The antibody fragment studied here covers the proline- and lysine-rich start of its target, along with a neighboring patch of strands and loops. That target is a Crinkler effector protein N-terminal domain-containing protein from Rhizophagus irregularis, possibly just one domain of it.

Target: MPPKKAPIYCLVNGDPENSVFGIKYDKNTTVDELKEIIYTKKKNAFADIDYPDLTLYKVNINLNTDNPQRTALTTPNATIVGDFGGQVLRPMDNIEEKFPTPANGHIHVIVDVPAVPATIGK

Starting antibody: VH: EVKLQESGAELVKPGASVKLSCKASGYTFTNYSMDWVKQRPGQGLEWIGNIDAKNGNTNYNEKFKNKATLTVDTSSSTAYMQLSSLTSDDSAVYYCARSGGPDDDDDDDDEVFWGQGTSVTVSS VL: DIVMTQSQKFMSTSVGDRVSITCKASQNNVLDASWYQQKPGKSPKPLIYWTDARATGVPDRFTGSRSGTDFTLTISNVQSEDLADYFCEQDVNNTPTFGAGTKLELK

Backbone model:
């Protein structure tokens, strides 16, 4: 019987479902601040990356049922936009405005770590 | 100041019914739900169900669906639980607890508030 | 049904110790837990919501955490007033279930 305002549940793209983690926020919290909190909380996942380089996607993946989005969490090469319906969050976006009623037992944010700038062609 | 005043201890016979009350004060009764929880001696807590104080909508734990009936009287800011067909397994302390309202957003005043409990003893 | 298992029914401690009370969820969709303190003859009192958020008036020595389906309430610098029963709770689909409780006692 907790207060109705659930945390924002996040998963780093490619991590298993049991690595979901919750972030508490207030009415003034922005996506940029959420990136910083995530970065601090999951430092081992972000070698050689600064927190502003993270891209956050709004999703709504229900873990309370078996469904295609949940199955895609274990599917090789699943895409954030195509398979999870992810919508990019802008750094200045307000978290409470983007997630007015975050559902319990759902993943709300996928964290995308930018690709290492390497030989991958443009 | 939020208060939940539960009715007094009950000593009842098997097969009877009892109606427990939970009178609320210090907050807007119709903005919140009322939960009911059972605790037998030396055992954990069992959620019985809740009732939306604004519209009377109920949700029950399946285990208690045929045992408990939840109602509210908004004019007196009082929630009720009737327990039917009482057996010795129904001997317990019963709590009412105020929980977040139906349209709650980010109000920190939504913390759960527990009544003092009502002891029910079913004795042959 | 989602079962919350507190495997330790009793824990003995001394004032000043650090103790950890554990609670395991039976399903992976349990992403958070609440914790309640109950003293003899009293109603439960909220301690922790949403895994690690302290309820109003709860001292900093109470902390909560999660690893997978394992939830932990940690009490640092135990005080005599912390001797009580502790229950975890999950609330998936607005259908709470509680652990059986862990009693914290003095050695």
């Amino acid at each position: 019987m907790p207060p109705k305002k659930a945390p924002i549940y996040c998963l780093v793209n490619g991590d298993p479902e049991n690595s979901v983690f919750g972030i508490k926020y207030d009415k003034n919290t922005t996506v940029d601040e959420l990136k910083e909190i995530i970065y601090t909380k999951k430092k081992n996942a972000f070698a050689d990356i600064d927190y502003p380089d993270l891209t956050l996607y709004k999703v709504n993946i229900n873990l309370n049922t078996d469904n295609p989005q949940r199955t895609a969490l274990t599917t090789p090469n699943a895409t954030i936009v195509g398979d999870f319906g992810g919508q990019v969050l802008r750094p200045m976006d307000n978290i409470e405005e983007k997630f007015p009623t975050p559902a319990n037992g759902h993943i709300h944010v996928i964290v995308d770590v930018p690709a290492v700038p390497a030989t991958i062609g443009k | 100041e939020v208060k939940l005043q539960e009715s007094g201890a009950e000593l009842v016979k098997p097969g009877a019914s009892v109606k427990l009350s939970c009178k609320a004060s210090g907050y807007t009764f119709t903005n919140y739900s009322m939960d009911w929880v059972k605790q037998r001696p030396g055992q954990g807590l069992e959620w019985i169900g809740n009732i939306d104080a604004k519209n009377g909508n109920t949700n029950y734990n399946e285990k208690f669906k045929n045992k408990a009936t939840l109602t509210v009287d908004t004019s007196s800011s009082t929630a009720y639980m009737q327990l039917s067909s009482l057996t010795s397994d129904d001997s317990a302390v019963y709590y009412c607890a105020r929980s977040g309202g139906p349209d709650d957003d980010d109000d920190d005043d939504d913390e759960v508030f527990w009544g003092q409990g009502t002891s029910v003893t079913v004795s042959s | 049904d989602i079962v919350m298992t507190q495997s330790q029914k009793f824990m003995s401690t001394s004032v000043g110790d650090r103790v950890s009370i554990t609670c395991k969820a039976s399903q992976n969709n349990v992403l958070d837990a609440s914790w309640y303190q109950q003293k003899p003859g009293k109603s439960p009192k909220p301690l922790i919501y949403w895994t690690d958020a302290r309820a109003t008036g709860v001292p900093d020595r109470f902390t909560g955490s999660r690893s997978g389906t394992d939830f932990t309430l940690t009490i640092s610098n135990v005080q005599s007033e912390d001797l009580a029963d502790y229950f975890c709770e999950q609330d998936v689909n607005n259908t709470p279930t509680f652990g059986a409780g862990t009693k914290l006692e003095l050695k």

All structures and outcomes here are computational, so every change in binding is predicted, not measured. Numbering runs sequentially along each chain. Residues marked heavy or light are the antibody's, and all others are the target's. Each step modifies the parent sequence, the best design so far, and is compared with it.

## Step 1

What happens with aspartate in place of heavy Gly101 and tyrosine in place of light Asp32? The glycine's backbone hydrogen-bonds to Lys4, and Asp32 packs and bonds with Tyr9.

Result: The pair is disfavored by the calculation and dropped. The tyrosine reaches Asn104, but the bonds to Lys4 and Tyr9 vanish, as does light Trp50's bond to Pro3. The added bulk may unsettle neighboring contacts.

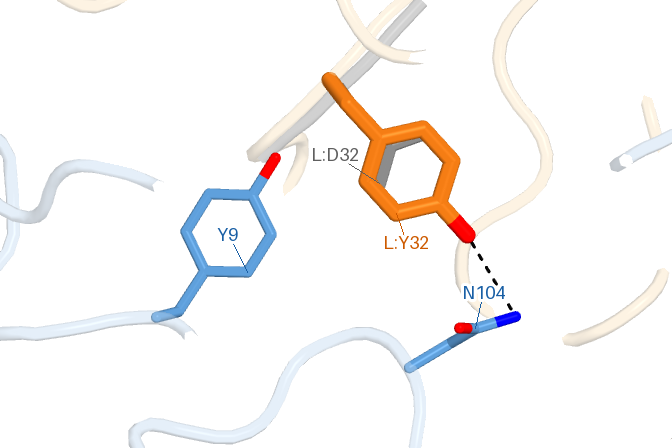
Tyrosine replaces light Asp32 near Tyr9 and Asn104, with the old side chain gray, the new one orange and the target's residues blue. The close-ups each come from a single predicted structure, whose polar contacts are dashed; the text counts only contacts that most of the models share.

## Step 2

How about valine in place of heavy Pro102, threonine in place of light Asp32 and arginine in place of light Tyr49? The proline has no steady contact, Asp32 holds Tyr9, and Tyr49 lies against Pro2 and Pro3.

Result: These are predicted to be harmful and are discarded. Threonine keeps Tyr9, but arginine only grazes Pro3 and the pose shifts. The prolines probably prefer a flat ring.

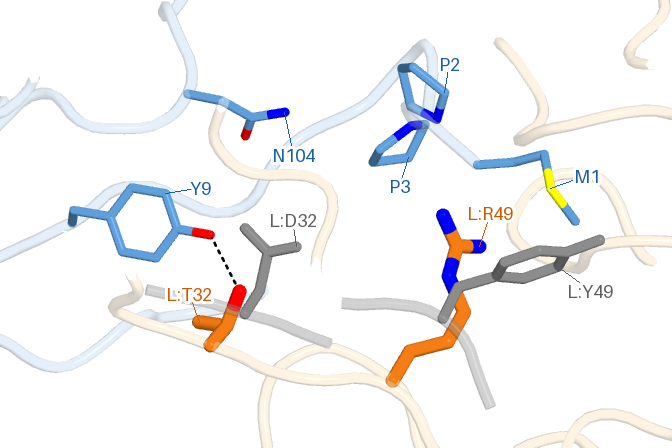
Arginine replaces light Tyr49 and threonine light Asp32, beside Met1, Pro2, Pro3 and Tyr9.

## Step 3

What of glutamate in place of heavy Asp103, arginine in place of heavy Asp106 and phenylalanine in place of light Trp50? Asp103 brushes Lys4 and Asp106 has no steady partner. Trp50 covers Pro2, Pro3 and Lys5 through Pro7, bonding to the backbone of Pro3 and Lys5.

Result: The set is predicted to be harmless, without gain, so the parent sequence stays. Phenylalanine keeps the packing but cannot hydrogen-bond. Glutamate's contact with Lys4 and arginine's with Lys5, Tyr25 and Glu96 may compensate.

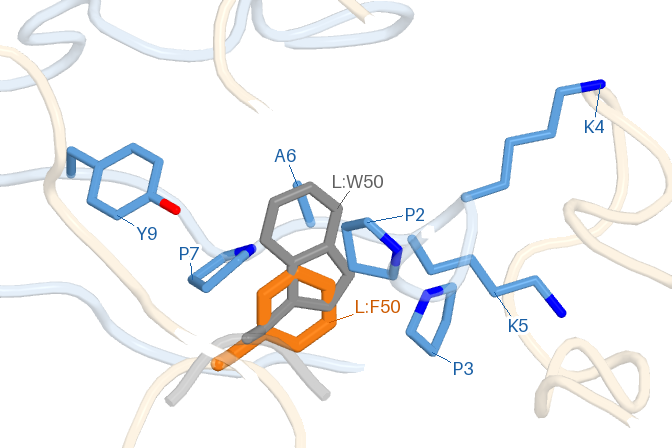
Phenylalanine replaces light Trp50 along Pro2 through Pro7.

## Step 4

Does valine in place of both heavy Pro102 and light Asn93 matter? The proline lacks a steady contact, and the asparagine skims Asn64.

Result: The pair is predicted to be harmless and is not adopted. Neither valine engages much. Elsewhere, new packing on Met1 perhaps offsets lost bonds to Lys4, Lys5 and Asn104.

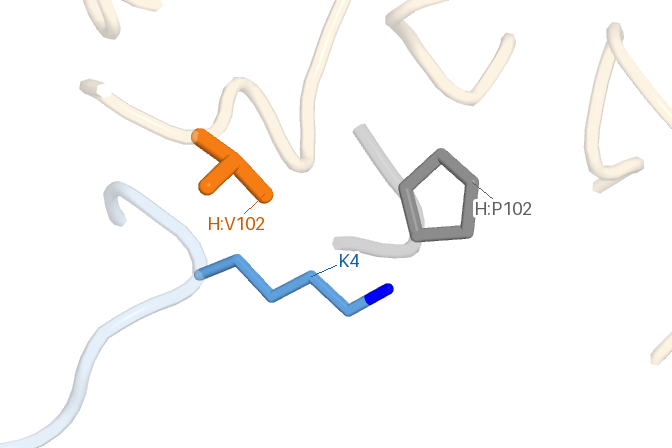
Valine replaces heavy Pro102 near Lys4, with the old binder laid onto the new pose.

## Step 5

What comes of glutamine in place of light Ala53 and leucine in place of light Val92? Alanine rests on Lys24, while valine grazes Asn64 and Asn104.

Result: The calculation favors the pair, which enters the parent sequence. Glutamine stays on Lys24, leucine packs on Asn104, and light Glu89 and light Pro96 close on Met1. Longer side chains plausibly fill gaps.

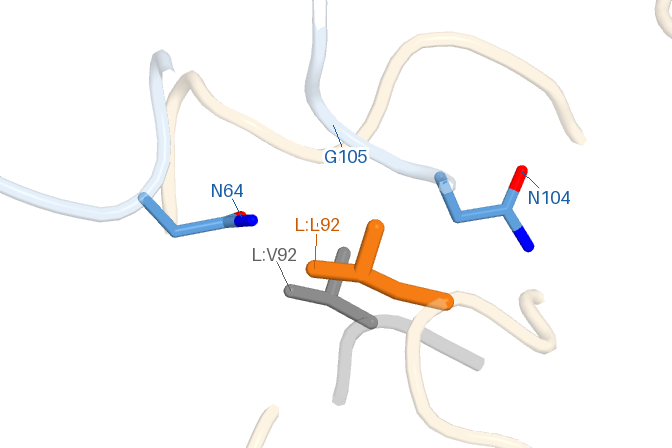
Leucine replaces light Val92 near Asn64, Asn104 and Gly105.

## Step 6

And phenylalanine in place of heavy Pro102, with valine in place of light Tyr49? The proline still has no steady partner, while the tyrosine covers Pro2 and Pro3.

Result: This is predicted to be very harmful and is dropped. Valine loses both prolines, phenylalanine only brushes Lys5, and heavy Gly101 releases Lys4. Again the missing tyrosine ring is a likely cause.

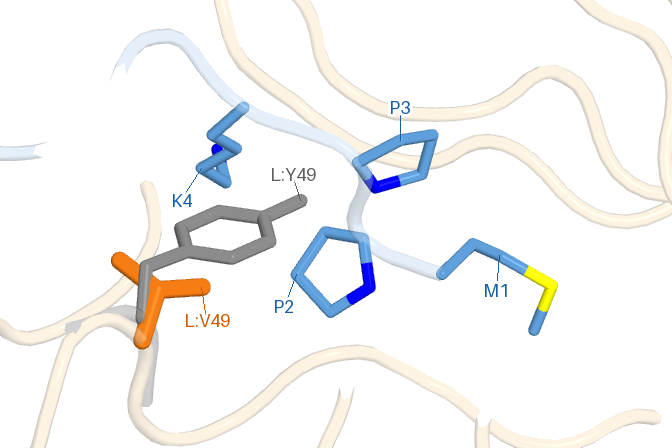
Valine replaces light Tyr49 beside Met1 through Lys4.

## Step 7

What does serine do in place of both heavy Gly101 and light Asp32? These residues bond to Lys4 and Tyr9, respectively.

Result: The serines are predicted to be helpful and are kept. Light Ser32 retains the Tyr9 bond, heavy Ser101 loses the Lys4 bond, and heavy Trp47 meets Met1. These contacts do not readily explain the gain.

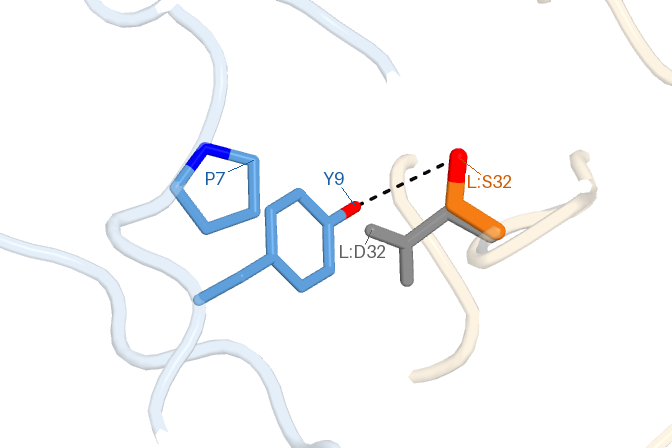
Serine replaces light Asp32 near Pro7 and Tyr9.

## Step 8

What follows from valine in place of heavy Ser99 and glutamate in place of light Asp52? Serine skims Met1. The aspartate, initially paired with Lys24, now forms a salt bridge with Lys41.

Result: Favored by the calculation, both are carried forward. Glutamate keeps the bridge and valine packs on Met1, although heavy Trp47 leaves Met1 and light Ser32 loses its Tyr9 bond. A nonpolar neighbor probably suits the methionine.

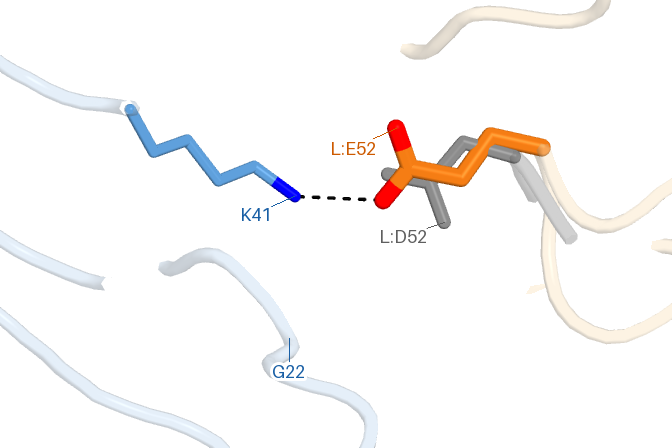
Glutamate replaces light Asp52 near Gly22 and Lys41.

## Step 9

How do leucine in place of heavy Gly100 and tyrosine in place of light Asn29 fare? Glycine grazes Lys4. Asparagine packs against Leu63 and Asn64 and bonds to the latter.

Result: The calculation strongly disfavors them, and neither stays. Leucine adds no contact, tyrosine forfeits the Asn64 bond, and light Leu92 loses a backbone bond to Asn104. Either newcomer may be too bulky.

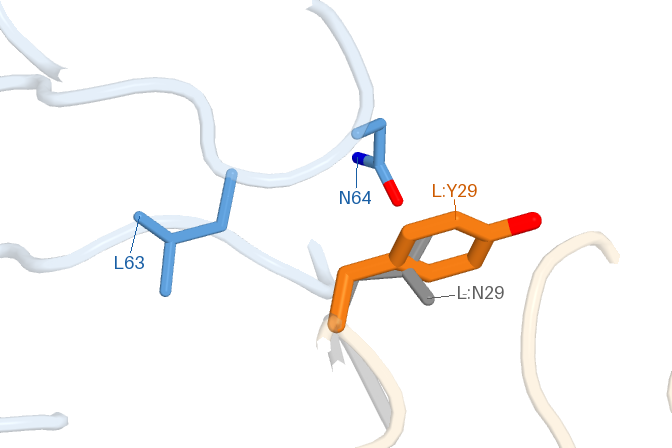
Tyrosine replaces light Asn29 beside Leu63 and Asn64.

## Step 10

What about tryptophan in place of heavy Asp110 and leucine in place of light Ser34? Aspartate sits against Pro3, and serine brushes Pro2.

Result: The pair is predicted to be very harmful and is set aside. Tryptophan contacts Pro3 and Lys24, and leucine packs on Pro2. However, light Tyr49 loses Pro2 and light Trp50 loses its Pro3 bond and Lys5 packing, which suggests crowding.

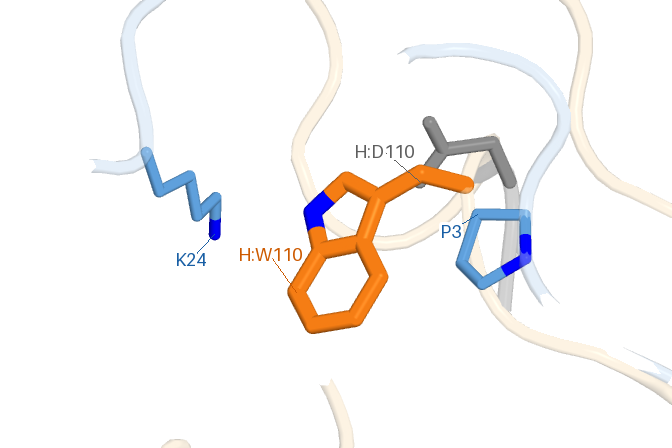
Tryptophan replaces heavy Asp110 near Pro3 and Lys24, with the old binder laid onto the new pose.

## Step 11

What if we put valine in place of heavy Pro102, aspartate in place of light Asn28 and alanine in place of light Glu89? Here the proline packs on Lys4, asparagine bonds to Glu17 and Arg70, and glutamate holds Met1 by packing and a backbone bond.

Result: All three are dropped, the set being strongly disfavored by the calculation. Valine and alanine lose their partners, while aspartate brings a negative charge close to Glu17. Repulsion and lost contacts may both contribute.

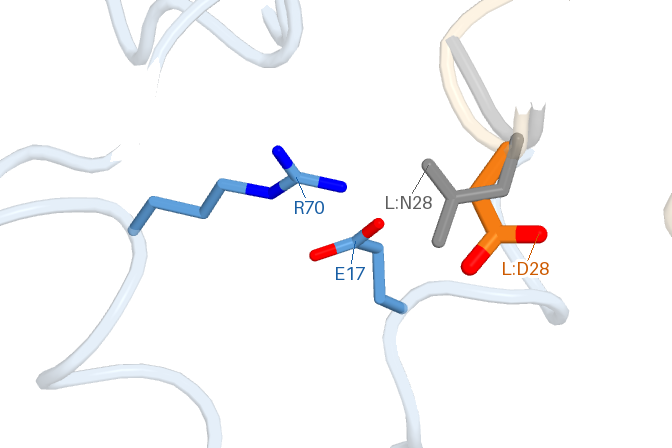
Aspartate replaces light Asn28 near Glu17 and Arg70.

## Step 12

What is the effect of histidine in place of light Leu31 and tyrosine in place of light Glu52? Leucine nestles among Tyr9, Val20, Leu63 and Gly105, while glutamate pairs with Lys41.

Result: The pair is predicted to be very harmful and is discarded. No reliable pose emerges, so we can only suspect a poorer nonpolar fit and the loss of the charge pair.

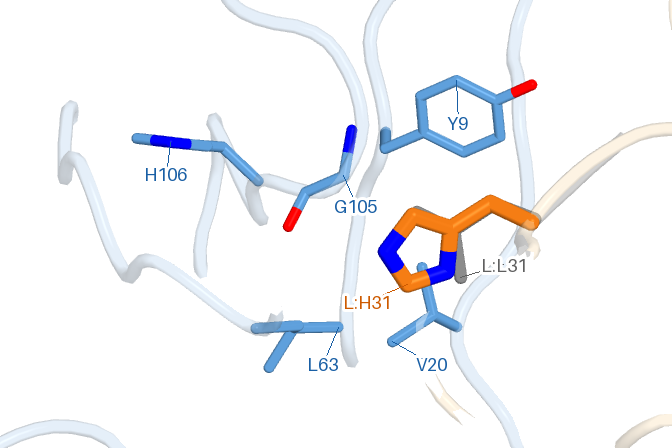
Histidine replaces light Leu31 among Tyr9, Val20, Leu63, Gly105 and His106, with the variant laid onto the earlier pose.

## Step 13

What happens with tryptophan in place of both light Leu31 and light Ser34, plus methionine in place of light Trp50? Leu31 occupies its nonpolar patch, Ser34 skims Pro2, and Trp50 lines the target's opening stretch.

Result: The calculation strongly disfavors the trio, leaving the parent sequence unchanged. The antibody cannot be placed with confidence. Overfilling two sites while removing a ring from another is one possible reason.

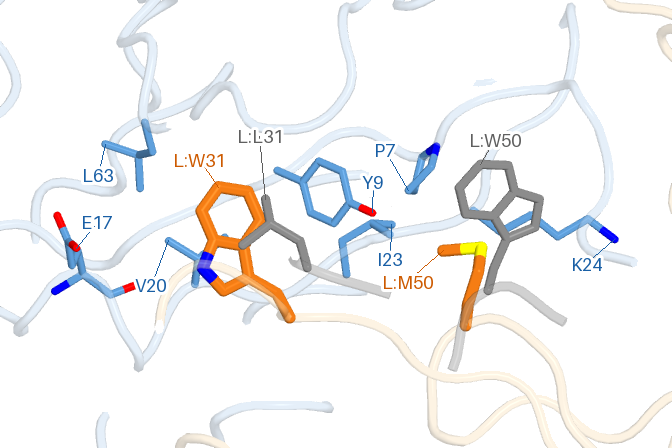
Tryptophan replaces light Leu31 and methionine light Trp50, near Pro7, Tyr9, Val20, Lys24 and Leu63.

## Step 14

How about glutamate in place of heavy Asn57 and asparagine in place of light Asp91? Asn57 has no steady contact, and Asp91 rests on Pro2.

Result: Predicted to be harmless but no better, the pair is not kept. Glutamate finds no partner, asparagine stays on Pro2, and light Tyr36 gains a bond to Met1's backbone. The Pro2 contact apparently needs no charge.

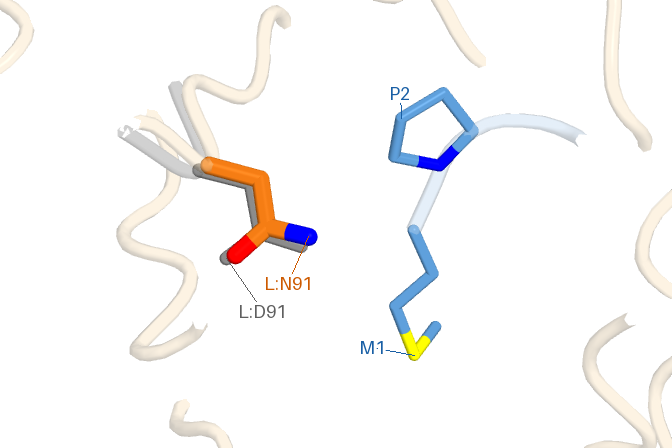
Asparagine replaces light Asp91 beside Met1 and Pro2.

## Step 15

What of tyrosine in place of heavy Asp105 and lysine in place of light Trp50? The aspartate has no steady partner, while the tryptophan packs and bonds along Pro2 to Pro7.

Result: This is predicted to be very harmful and is dropped. The pose is too uncertain to read, but a positive charge in place of a ring plausibly suits this lysine-rich stretch poorly.

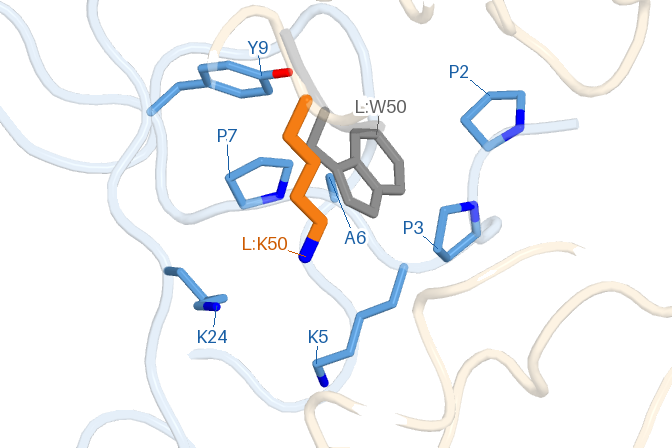
Lysine replaces light Trp50 near Pro2, Pro3, Lys5, Ala6 and Pro7.

## Step 16

What comes of valine in place of heavy Asp35, serine in place of heavy Gly100 and asparagine in place of heavy Asp104? Asp35 packs on Met1, Gly100 grazes Lys4, and Asp104 has no steady contact.

Result: The trio is favored by the calculation and kept. Valine packs on Met1, while serine bonds to Pro2's backbone and touches Pro3 and Lys4. Heavy Asn104 and heavy Asp110 bond with Lys4, and light Tyr36 with Met1, though light Leu31 leaves Val20. A less polar methionine pocket and added hydrogen bonds probably share the credit.

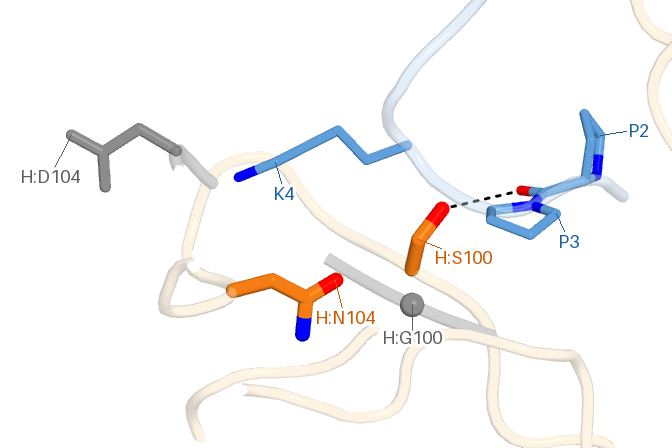
Serine replaces heavy Gly100 and asparagine heavy Asp104, beside Pro2, Pro3 and Lys4.

## What the target wants

The best design combines steps 5, 7, 8 and 16. It is strongly favored over the start by the calculation, and its modelled interface is confident.

Final antibody: VH: EVKLQESGAELVKPGASVKLSCKASGYTFTNYSMVWVKQRPGQGLEWIGNIDAKNGNTNYNEKFKNKATLTVDTSSSTAYMQLSSLTSDDSAVYYCARVSSPDNDDDDDDEVFWGQGTSVTVSS VL: DIVMTQSQKFMSTSVGDRVSITCKASQNNVLSASWYQQKPGKSPKPLIYWTEQRATGVPDRFTGSRSGTDFTLTISNVQSEDLADYFCEQDLNNTPTFGAGTKLELK

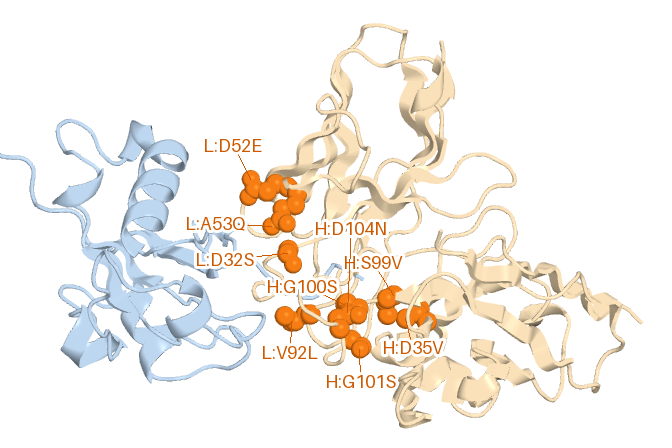
The final complex shows the target in pale blue, the binder in pale orange and the side chains that differ from the start as orange spheres.

Because substitutions came in groups, single-position preferences remain inferences. The predictions favor enclosing Met1 with nonpolar side chains, including valines at heavy 35 and 99, while light Glu89 bonds to its backbone. Along Pro2 to Pro7 they favor aromatic rings at light 49 and 50, supported by small polar residues at heavy 100 and 104.

Nearby, they favor leucine at light 31 against Tyr9 and Leu63, serine at light 32, asparagine at light 29 for Asn64, an acid at light 52 for Lys41, glutamine at light 53 on Lys24, and leucine at light 92 on Asn104. They weigh against removing the aromatic rings, placing a negative charge beside Glu17, and adding bulk at light 29, 31, 32 and 34 or heavy 100 and 110.